The starting design is an 87-residue minibinder that rests its third and fourth helices against a barstar (barnase inhibitor) domain-containing protein from Gammaproteobacteria.

Target sequence: MKVIIDWSEIQSPDDYFSQLLPQVGAPDWHGRNLNALADSLVTGGINKLEPPFCLINLQTGSVPPELQDFVTGLNEIYDEASSNGRKISVFSE

Starting binder sequence: MKKEEAIKKALKIVDSAKPEDYKKLLKEIEKLEKEVGFGFGGDNMEGIFYLFKEGKISKEELRKLVVFFIERRFAFLERKRKKKLNQ

Predicted complex (target, then binder):
Amino acid sequence: MKVIIDWSEIQSPDDYFSQLLPQVGAPDWHGRNLNALADSLVTGGINKLEPPFCLINLQTGSVPPELQDFVTGLNEIYDEASSNGRKISVFSE
Amino acid sequence: MKKEEAIKKALKIVDSAKPEDYKKLLKEIEKLEKEVGFGFGGDNMEGIFYLFKEGKISKEELRKLVVFFIERRFAFLERKRKKKLNQ
């Protein structure tokens, strides 16, 4: 299963969640922030698509500079999930 | 605190809650999380409380979701505790 993120369409964290949450089948009440994402990906049991899956970042050269801390937080979450046996294979193109 | 006690306390909070008082509900649950020592679902739990405020889920659905969040978090932490003991 592949989750595809197109960074050329992302200007805010909310834009990221608008792409991510439908692809993982998140419920309507899923928070649109890193704390909520950590809960659904690391603790688990919330989204229809659970790890393992592949996450493919497209157009990473288009990531706005103001989102760099957000991207760092995303990667920390994906790494934490993998370290708990919930493998998320992250690729950048 | 044991999982069963946490659930009983959380359900008592939920049972006394009205949709118009969702900020109070949030504060009482946060107080319980502090007593327990960890959060049950953080910003995802805030999401279900907001749906309750909006009348989009019933109190019975809210009760089920609160129990789900607590059980899920206790199970996760128990798994991590066992993994730590095996190191």

Helix 3 meets the target around W29, N33 and A36, while helix 4 runs past the target's I46 and T43 toward N84. Both reach the target's acidic D39. Every structure and binding effect described here is a computed prediction, not a measurement. Each variant makes one swap in the best design so far.

## Variant 1: N44F

Q: How would you characterise the impact of N44F on the bound state?

A: It is predicted to be strongly destabilised. In helix 3, the binder's N44 nestles among the target's W29, H30, A36 and I46, hydrogen-bonding to D39 and the backbones of G31 and A36. Phenylalanine cannot make those bonds, a likely reason no reliable bound arrangement emerges.

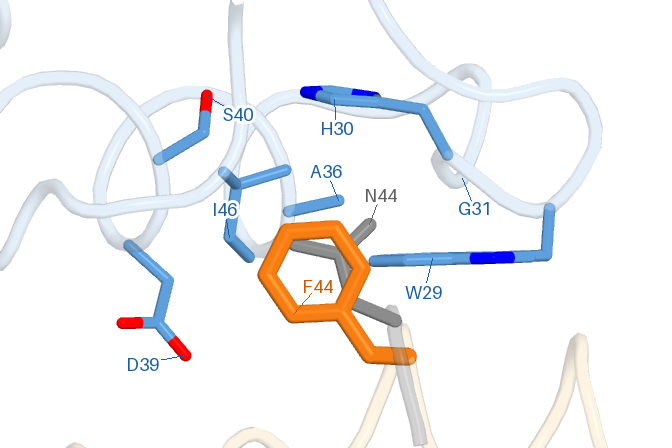
N44F beside target W29, G31, A36 and D39, with the old side chain gray, the new one orange and target residues blue. The close-ups each come from a single predicted structure, whose polar contacts are dashed; only those that persist from model to model count as bonds in the text.

## Variant 2: F76L

Q: Is complex formation favoured or disfavoured by F76L?

A: Disfavoured, by prediction. The binder's F76, in helix 4, lies against the target's V42, T43 and N84. Leucine is also hydrophobic but may be too small to cover this patch. Its placement is uncertain, so that explanation is tentative.

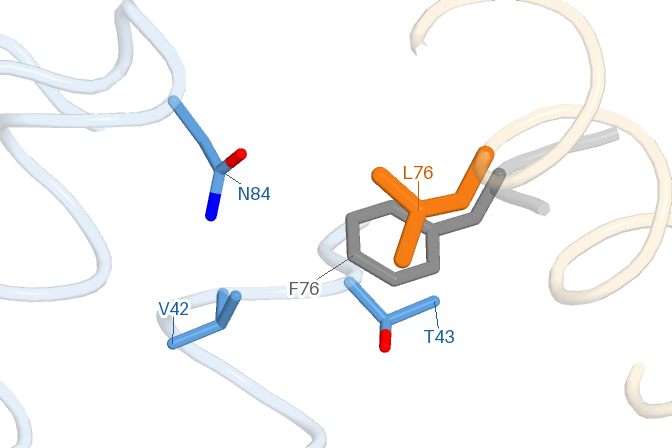
F76L near target V42, T43 and N84.

## Variant 3: L51Y

Q: What is the expected binding outcome of L51Y?

A: Probably improved binding. The binder's L51, in helix 3, touches only the target's W29. Tyrosine keeps that contact, extends to D28 and hydrogen-bonds to its backbone. A ring tipped with a hydroxyl seems to suit this partly polar loop. L51Y is carried forward.

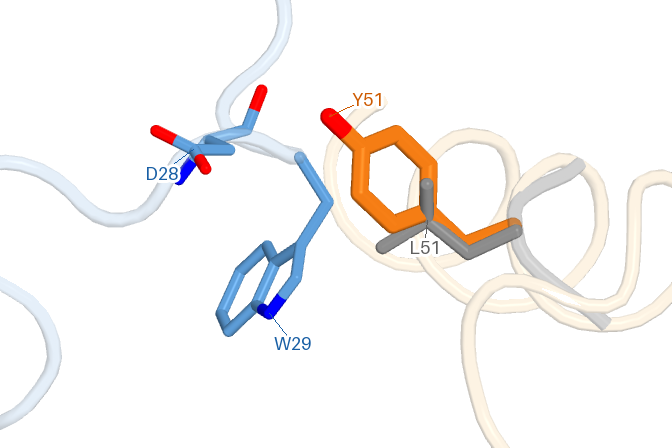
L51Y beside target D28 and W29.

## Variant 4: F76K

Q: Is F76K a gain, a loss or neutral for binding?

A: A large predicted loss. Lysine touches and hydrogen-bonds to the target's T43 but gives up V42. Elsewhere, the binder's D43 loses hold of the target's N35. A thin, charged chain appears a poor substitute for a broad nonpolar ring.

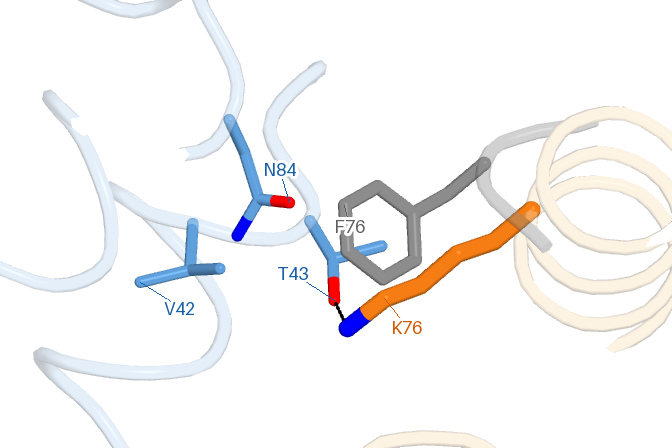
F76K near target V42, T43 and N84.

## Variant 5: R72E

Q: Does the R72E variant bind more tightly than the best design so far?

A: No, predicted binding is much weaker. The binder's R72, in helix 4, forms a salt bridge with the target's D39, hydrogen-bonds to the G44 backbone and leans on T43 and I46. Glutamate reverses the charge and would probably be repelled by D39, though the variant settles into no dependable position to confirm this.

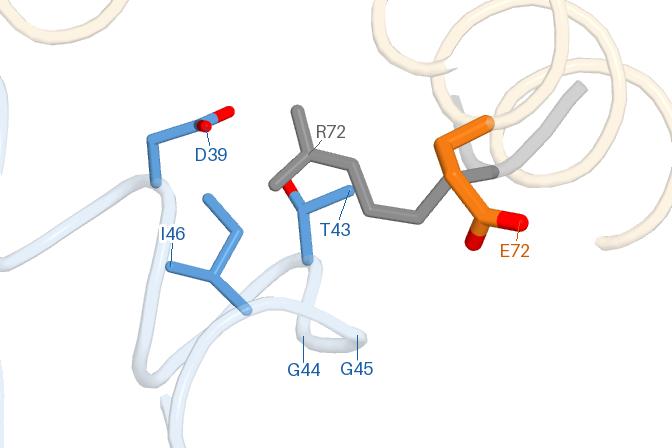
R72E near target D39, T43, G44 and I46.

## Variant 6: D43Y

Q: Suppose D43Y were introduced. What would happen to binding?

A: It is expected to weaken. The binder's D43, in helix 3, touches the target's N33 and N35, hydrogen-bonding to N33 and, through its own backbone, to N35. Tyrosine adds contact with A36 and bonds to N35 but drops the N33 bond. A compact polar group may fit these asparagines better.

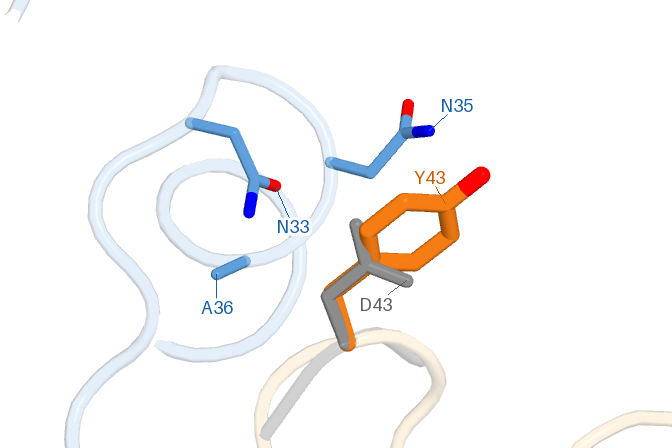
D43Y beside target N33, N35 and A36.

## Variant 7: Y51K

Q: How does Y51K affect the bound state?

A: The model has it destabilised. Lysine still touches the target's D28 and W29, trading tyrosine's hydrogen bond to the D28 backbone for a salt bridge with its side chain. Water competes for such charge pairs, which may explain why this one does not repay the lost ring and bond.

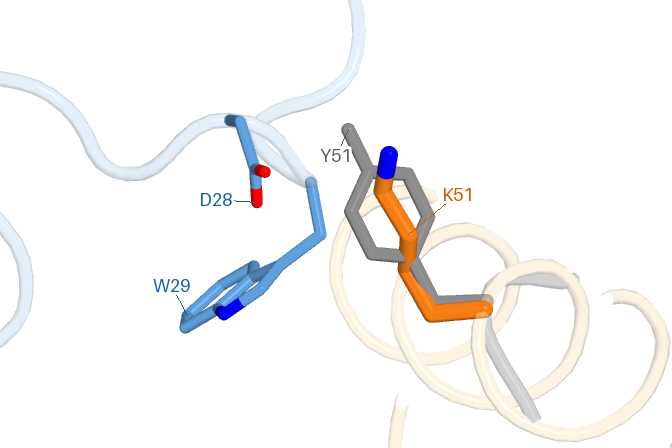
Y51K beside target D28 and W29.

## Variant 8: N44D

Q: Does N44D favour or disfavour complex formation?

A: It is predicted to disfavour it strongly. Aspartate has nearly asparagine's shape, and keeps contact with the target's W29, A36 and I46 and the bond to the G31 backbone. However, the bonds to A36 and D39 vanish, and a negative charge now sits close to D39. The site seems to need asparagine's neutral, hydrogen-donating amide.

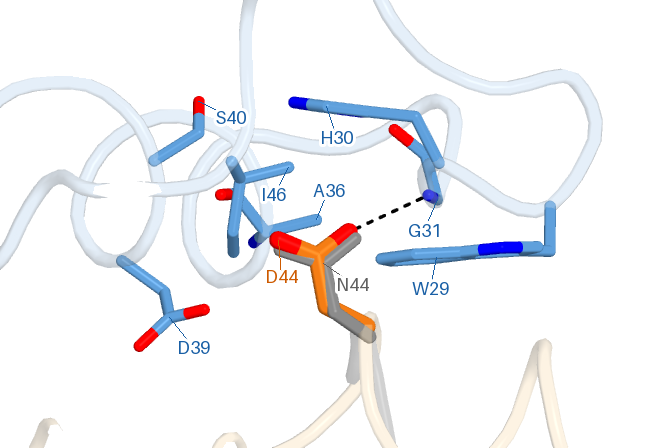
N44D beside target W29, G31, A36 and D39.

## Variant 9: D43L

Q: What binding outcome should we expect from D43L?

A: Probably greatly diminished binding. Leucine touches the target's N33 and N35 but hydrogen-bonds to neither. The binder's N44 and R72 also lose contact with the target's I46 and G44, respectively. Tyrosine retains a bond here and costs less, suggesting that polar pairing matters more than simple contact.

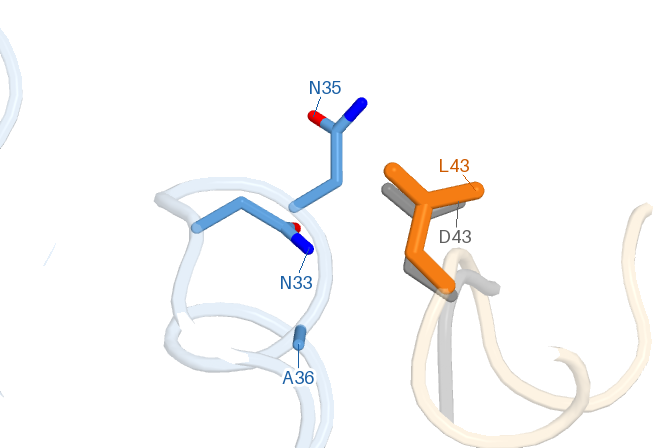
D43L beside target N33, N35 and A36.

## Variant 10: F68S

Q: Would you label F68S a gain, a loss or neutral?

A: A predicted gain. The binder's F68, in helix 4, by now touches only the target's G45. Serine makes no lasting contact, and the binder's R72 stops resting against the target's G44. These contacts do not explain the improvement, though they suggest the ring is dispensable. F68S is kept.

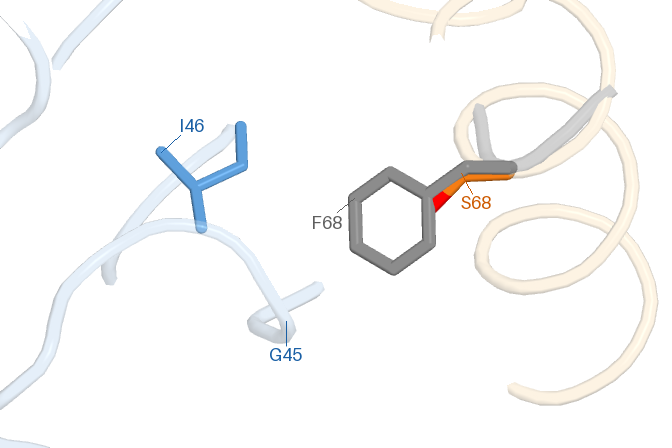
F68S near target G45 and I46.

## Variant 11: N44F

Q: With L51Y and F68S in place, does N44F give tighter binding than the best design so far?

A: No, computed binding is far weaker. This time the ring finds a place among the target's W29, H30, A36, D39, S40 and I46, but all of asparagine's hydrogen bonds are gone. The binder's D43 also parts from the target's N35. Wider contact apparently cannot compensate for leaving polar groups unpaired.

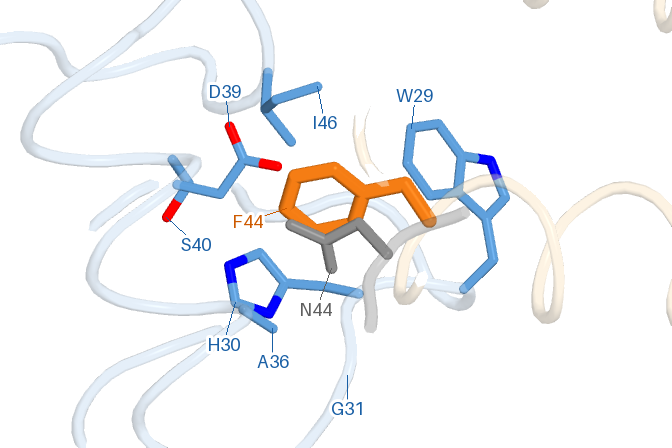
N44F among target W29, H30, A36, D39, S40 and I46.

## Variant 12: F76I

Q: What would happen to binding if F76I were introduced?

A: It would probably weaken sharply. Isoleucine keeps the target's T43 but loses V42 and N84, and the binder's D43, N44 and F69 each shed contact too. Taken with leucine and lysine, this suggests that position 76 depends on the ring's breadth as well as its hydrophobicity.

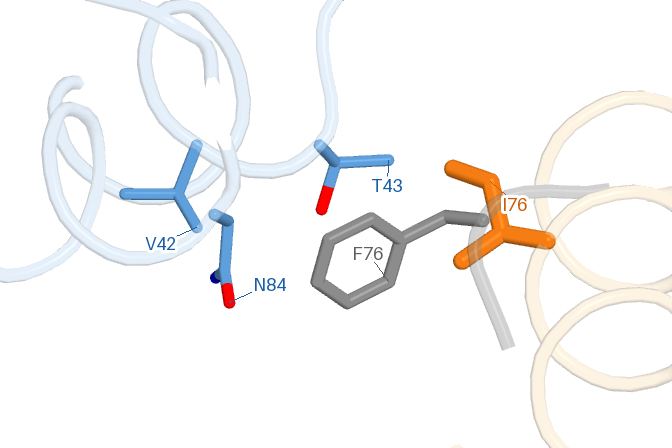
F76I near target V42, T43 and N84.

## Variant 13: G47D

Q: What is the impact of G47D on the bound state?

A: It is modelled as destabilised. The binder's G47, in helix 3, only grazes the target's W29. Aspartate rests against W29 and hydrogen-bonds to the G31 backbone, while the binder's R79 gains a bond to the target's T43 backbone. Against that, the binder's N44 and F76 lose the target's H30 and N84, respectively. The contacts give no clear cause, though partly burying a charge may be costly.

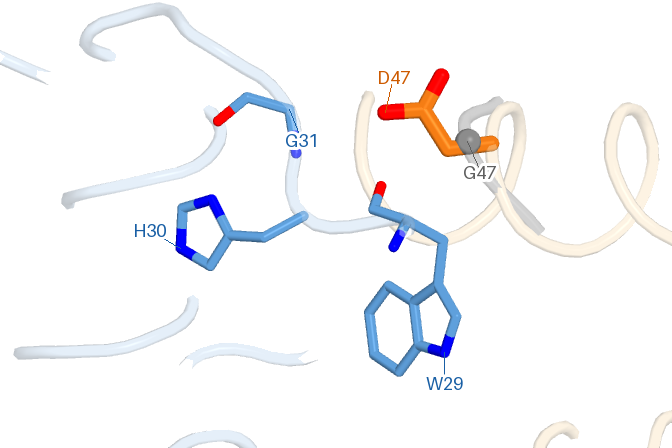
G47D beside target W29, H30 and G31.

## Variant 14: F69W

Q: Is complex formation favoured or disfavoured by F69W?

A: Strongly disfavoured, the prediction says. The binder's F69, in helix 4, fits against the target's nonpolar W29 and I46. With tryptophan, no convincing bound structure appears. Its larger double ring, with a polar NH, may not fit the space.

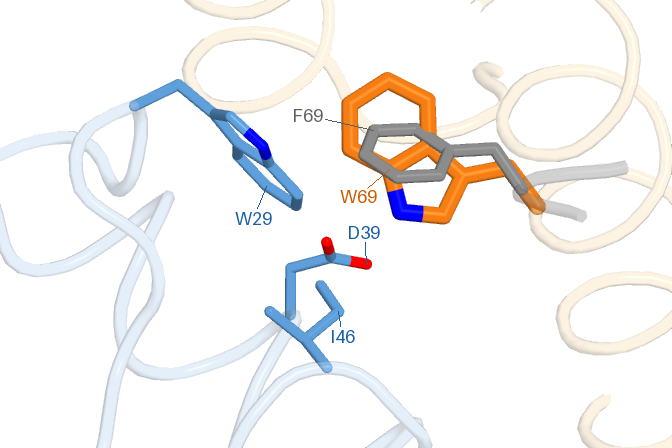
F69W near target W29, D39 and I46.

## Variant 15: R73H

Q: What is the expected effect of R73H on binding?

A: Probably an improvement. The binder's R73, in helix 4, hydrogen-bonds to the target's T43. Histidine instead lies against T43 and bonds to D39. This compact pairing seems to outweigh losses nearby, where the binder's N44 and F69 leave the target's I46, and N44 also leaves H30. R73H is carried forward.

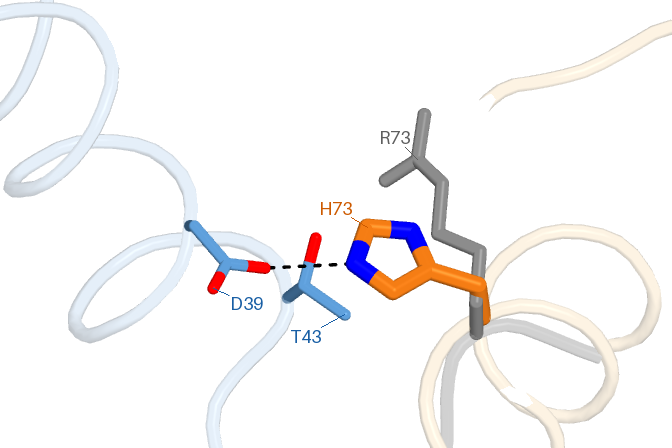
R73H beside target D39 and T43.

## Variant 16: G42L

Q: Does G42L count as a gain, a loss or neutral for binding?

A: A gain, as computed. The binder's G42, in helix 3, just brushes the target's N35, and leucine has no persistent target contact. The neighbouring D43, however, now bonds to N35 through its side chain instead of its backbone and touches the target's A36, while the binder's F69 regains the target's I46. The benefit looks indirect, perhaps because replacing flexible glycine steadies the helix. G42L is kept.

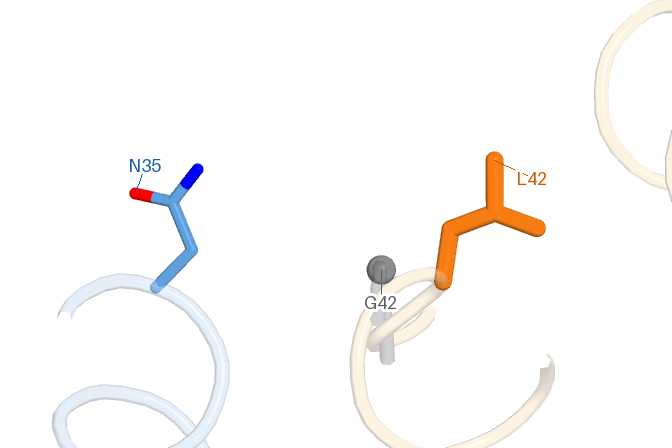
G42L near target N35.

## Variant 17: R72E

Q: Now that R73H and G42L are present, does R72E bind more tightly than the best design so far?

A: No, binding is predicted to be far weaker. Glutamate touches only the target's G45, losing the D39 salt bridge, the G44 backbone bond and the contacts with T43 and I46. The binder's D43 also loses its bond to the target's N35. Arginine's reach and positive charge probably both matter.

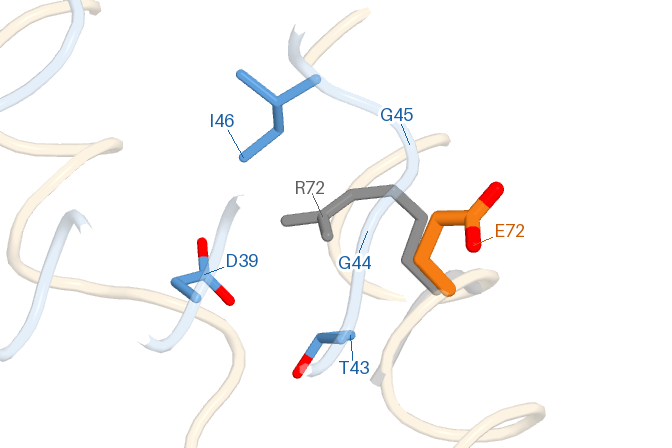
R72E near target D39, T43, G44, G45 and I46.

## Variant 18: F69Y

Q: Suppose F69Y were introduced. How would binding respond?

A: It would likely weaken a great deal. Tyrosine adds only a hydroxyl, yet it loses the target's W29 and I46 and makes only glancing contact with D39. As with tryptophan, extra size or polarity seems unwelcome in this nonpolar spot.

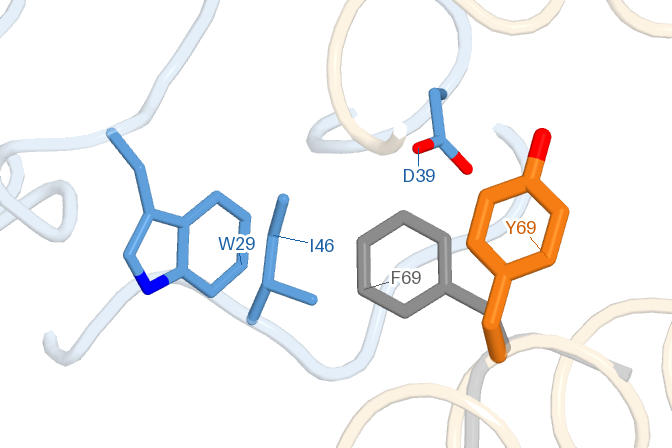
F69Y near target W29, D39 and I46.

## What this target wants

The best design overall combines L51Y, F68S, R73H and G42L. It is predicted to bind far better than the start, with a confidently modelled interface.

Final binder sequence: MKKEEAIKKALKIVDSAKPEDYKKLLKEIEKLEKEVGFGFGLDNMEGIFYYFKEGKISKEELRKLVVSFIERHFAFLERKRKKKLNQ

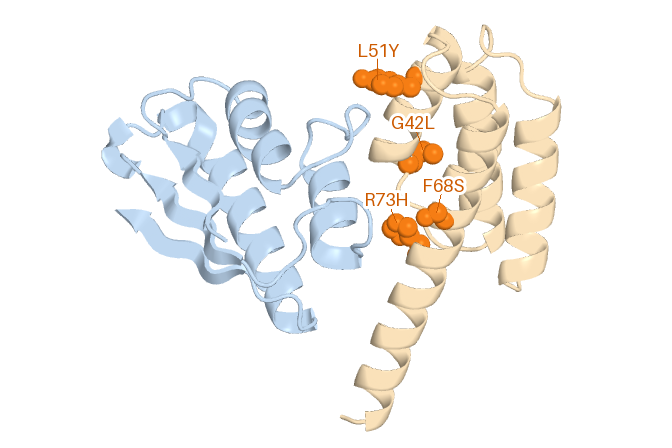
The final complex, with the target pale blue, the binder pale orange and the side chains changed from the start as orange spheres.

The predictions favour surrounding the target's D39 with hydrogen-bond donors: the binder's neutral N44, positive R72 and compact H73. N44 and R72 also bond to the target's backbone. Next door, a small polar side chain, the binder's D43, suits the target's N33 and N35.

They also favour rings matched to their sites. The binder's F69 covers the target's W29 and I46, F76 spans V42 and T43, and Y51 lies on W29 while bonding to the D28 backbone. The binder's I48 and L65 add nonpolar contact with W29, and its R79 and K83 bond to the target's backbone, though none of these is tested by a swap. Leucine at binder position 42 and serine at 68 are favoured without steady target contact.

The predictions argue against acidic residues at binder positions 44, 47 and 72, nonpolar or bulky replacements at 43 and 44, and lysine at 51. They also disfavour larger or more polar rings at 69 and giving up the ring at 76. Extra contact alone is a poor guide, especially when it costs an existing hydrogen bond.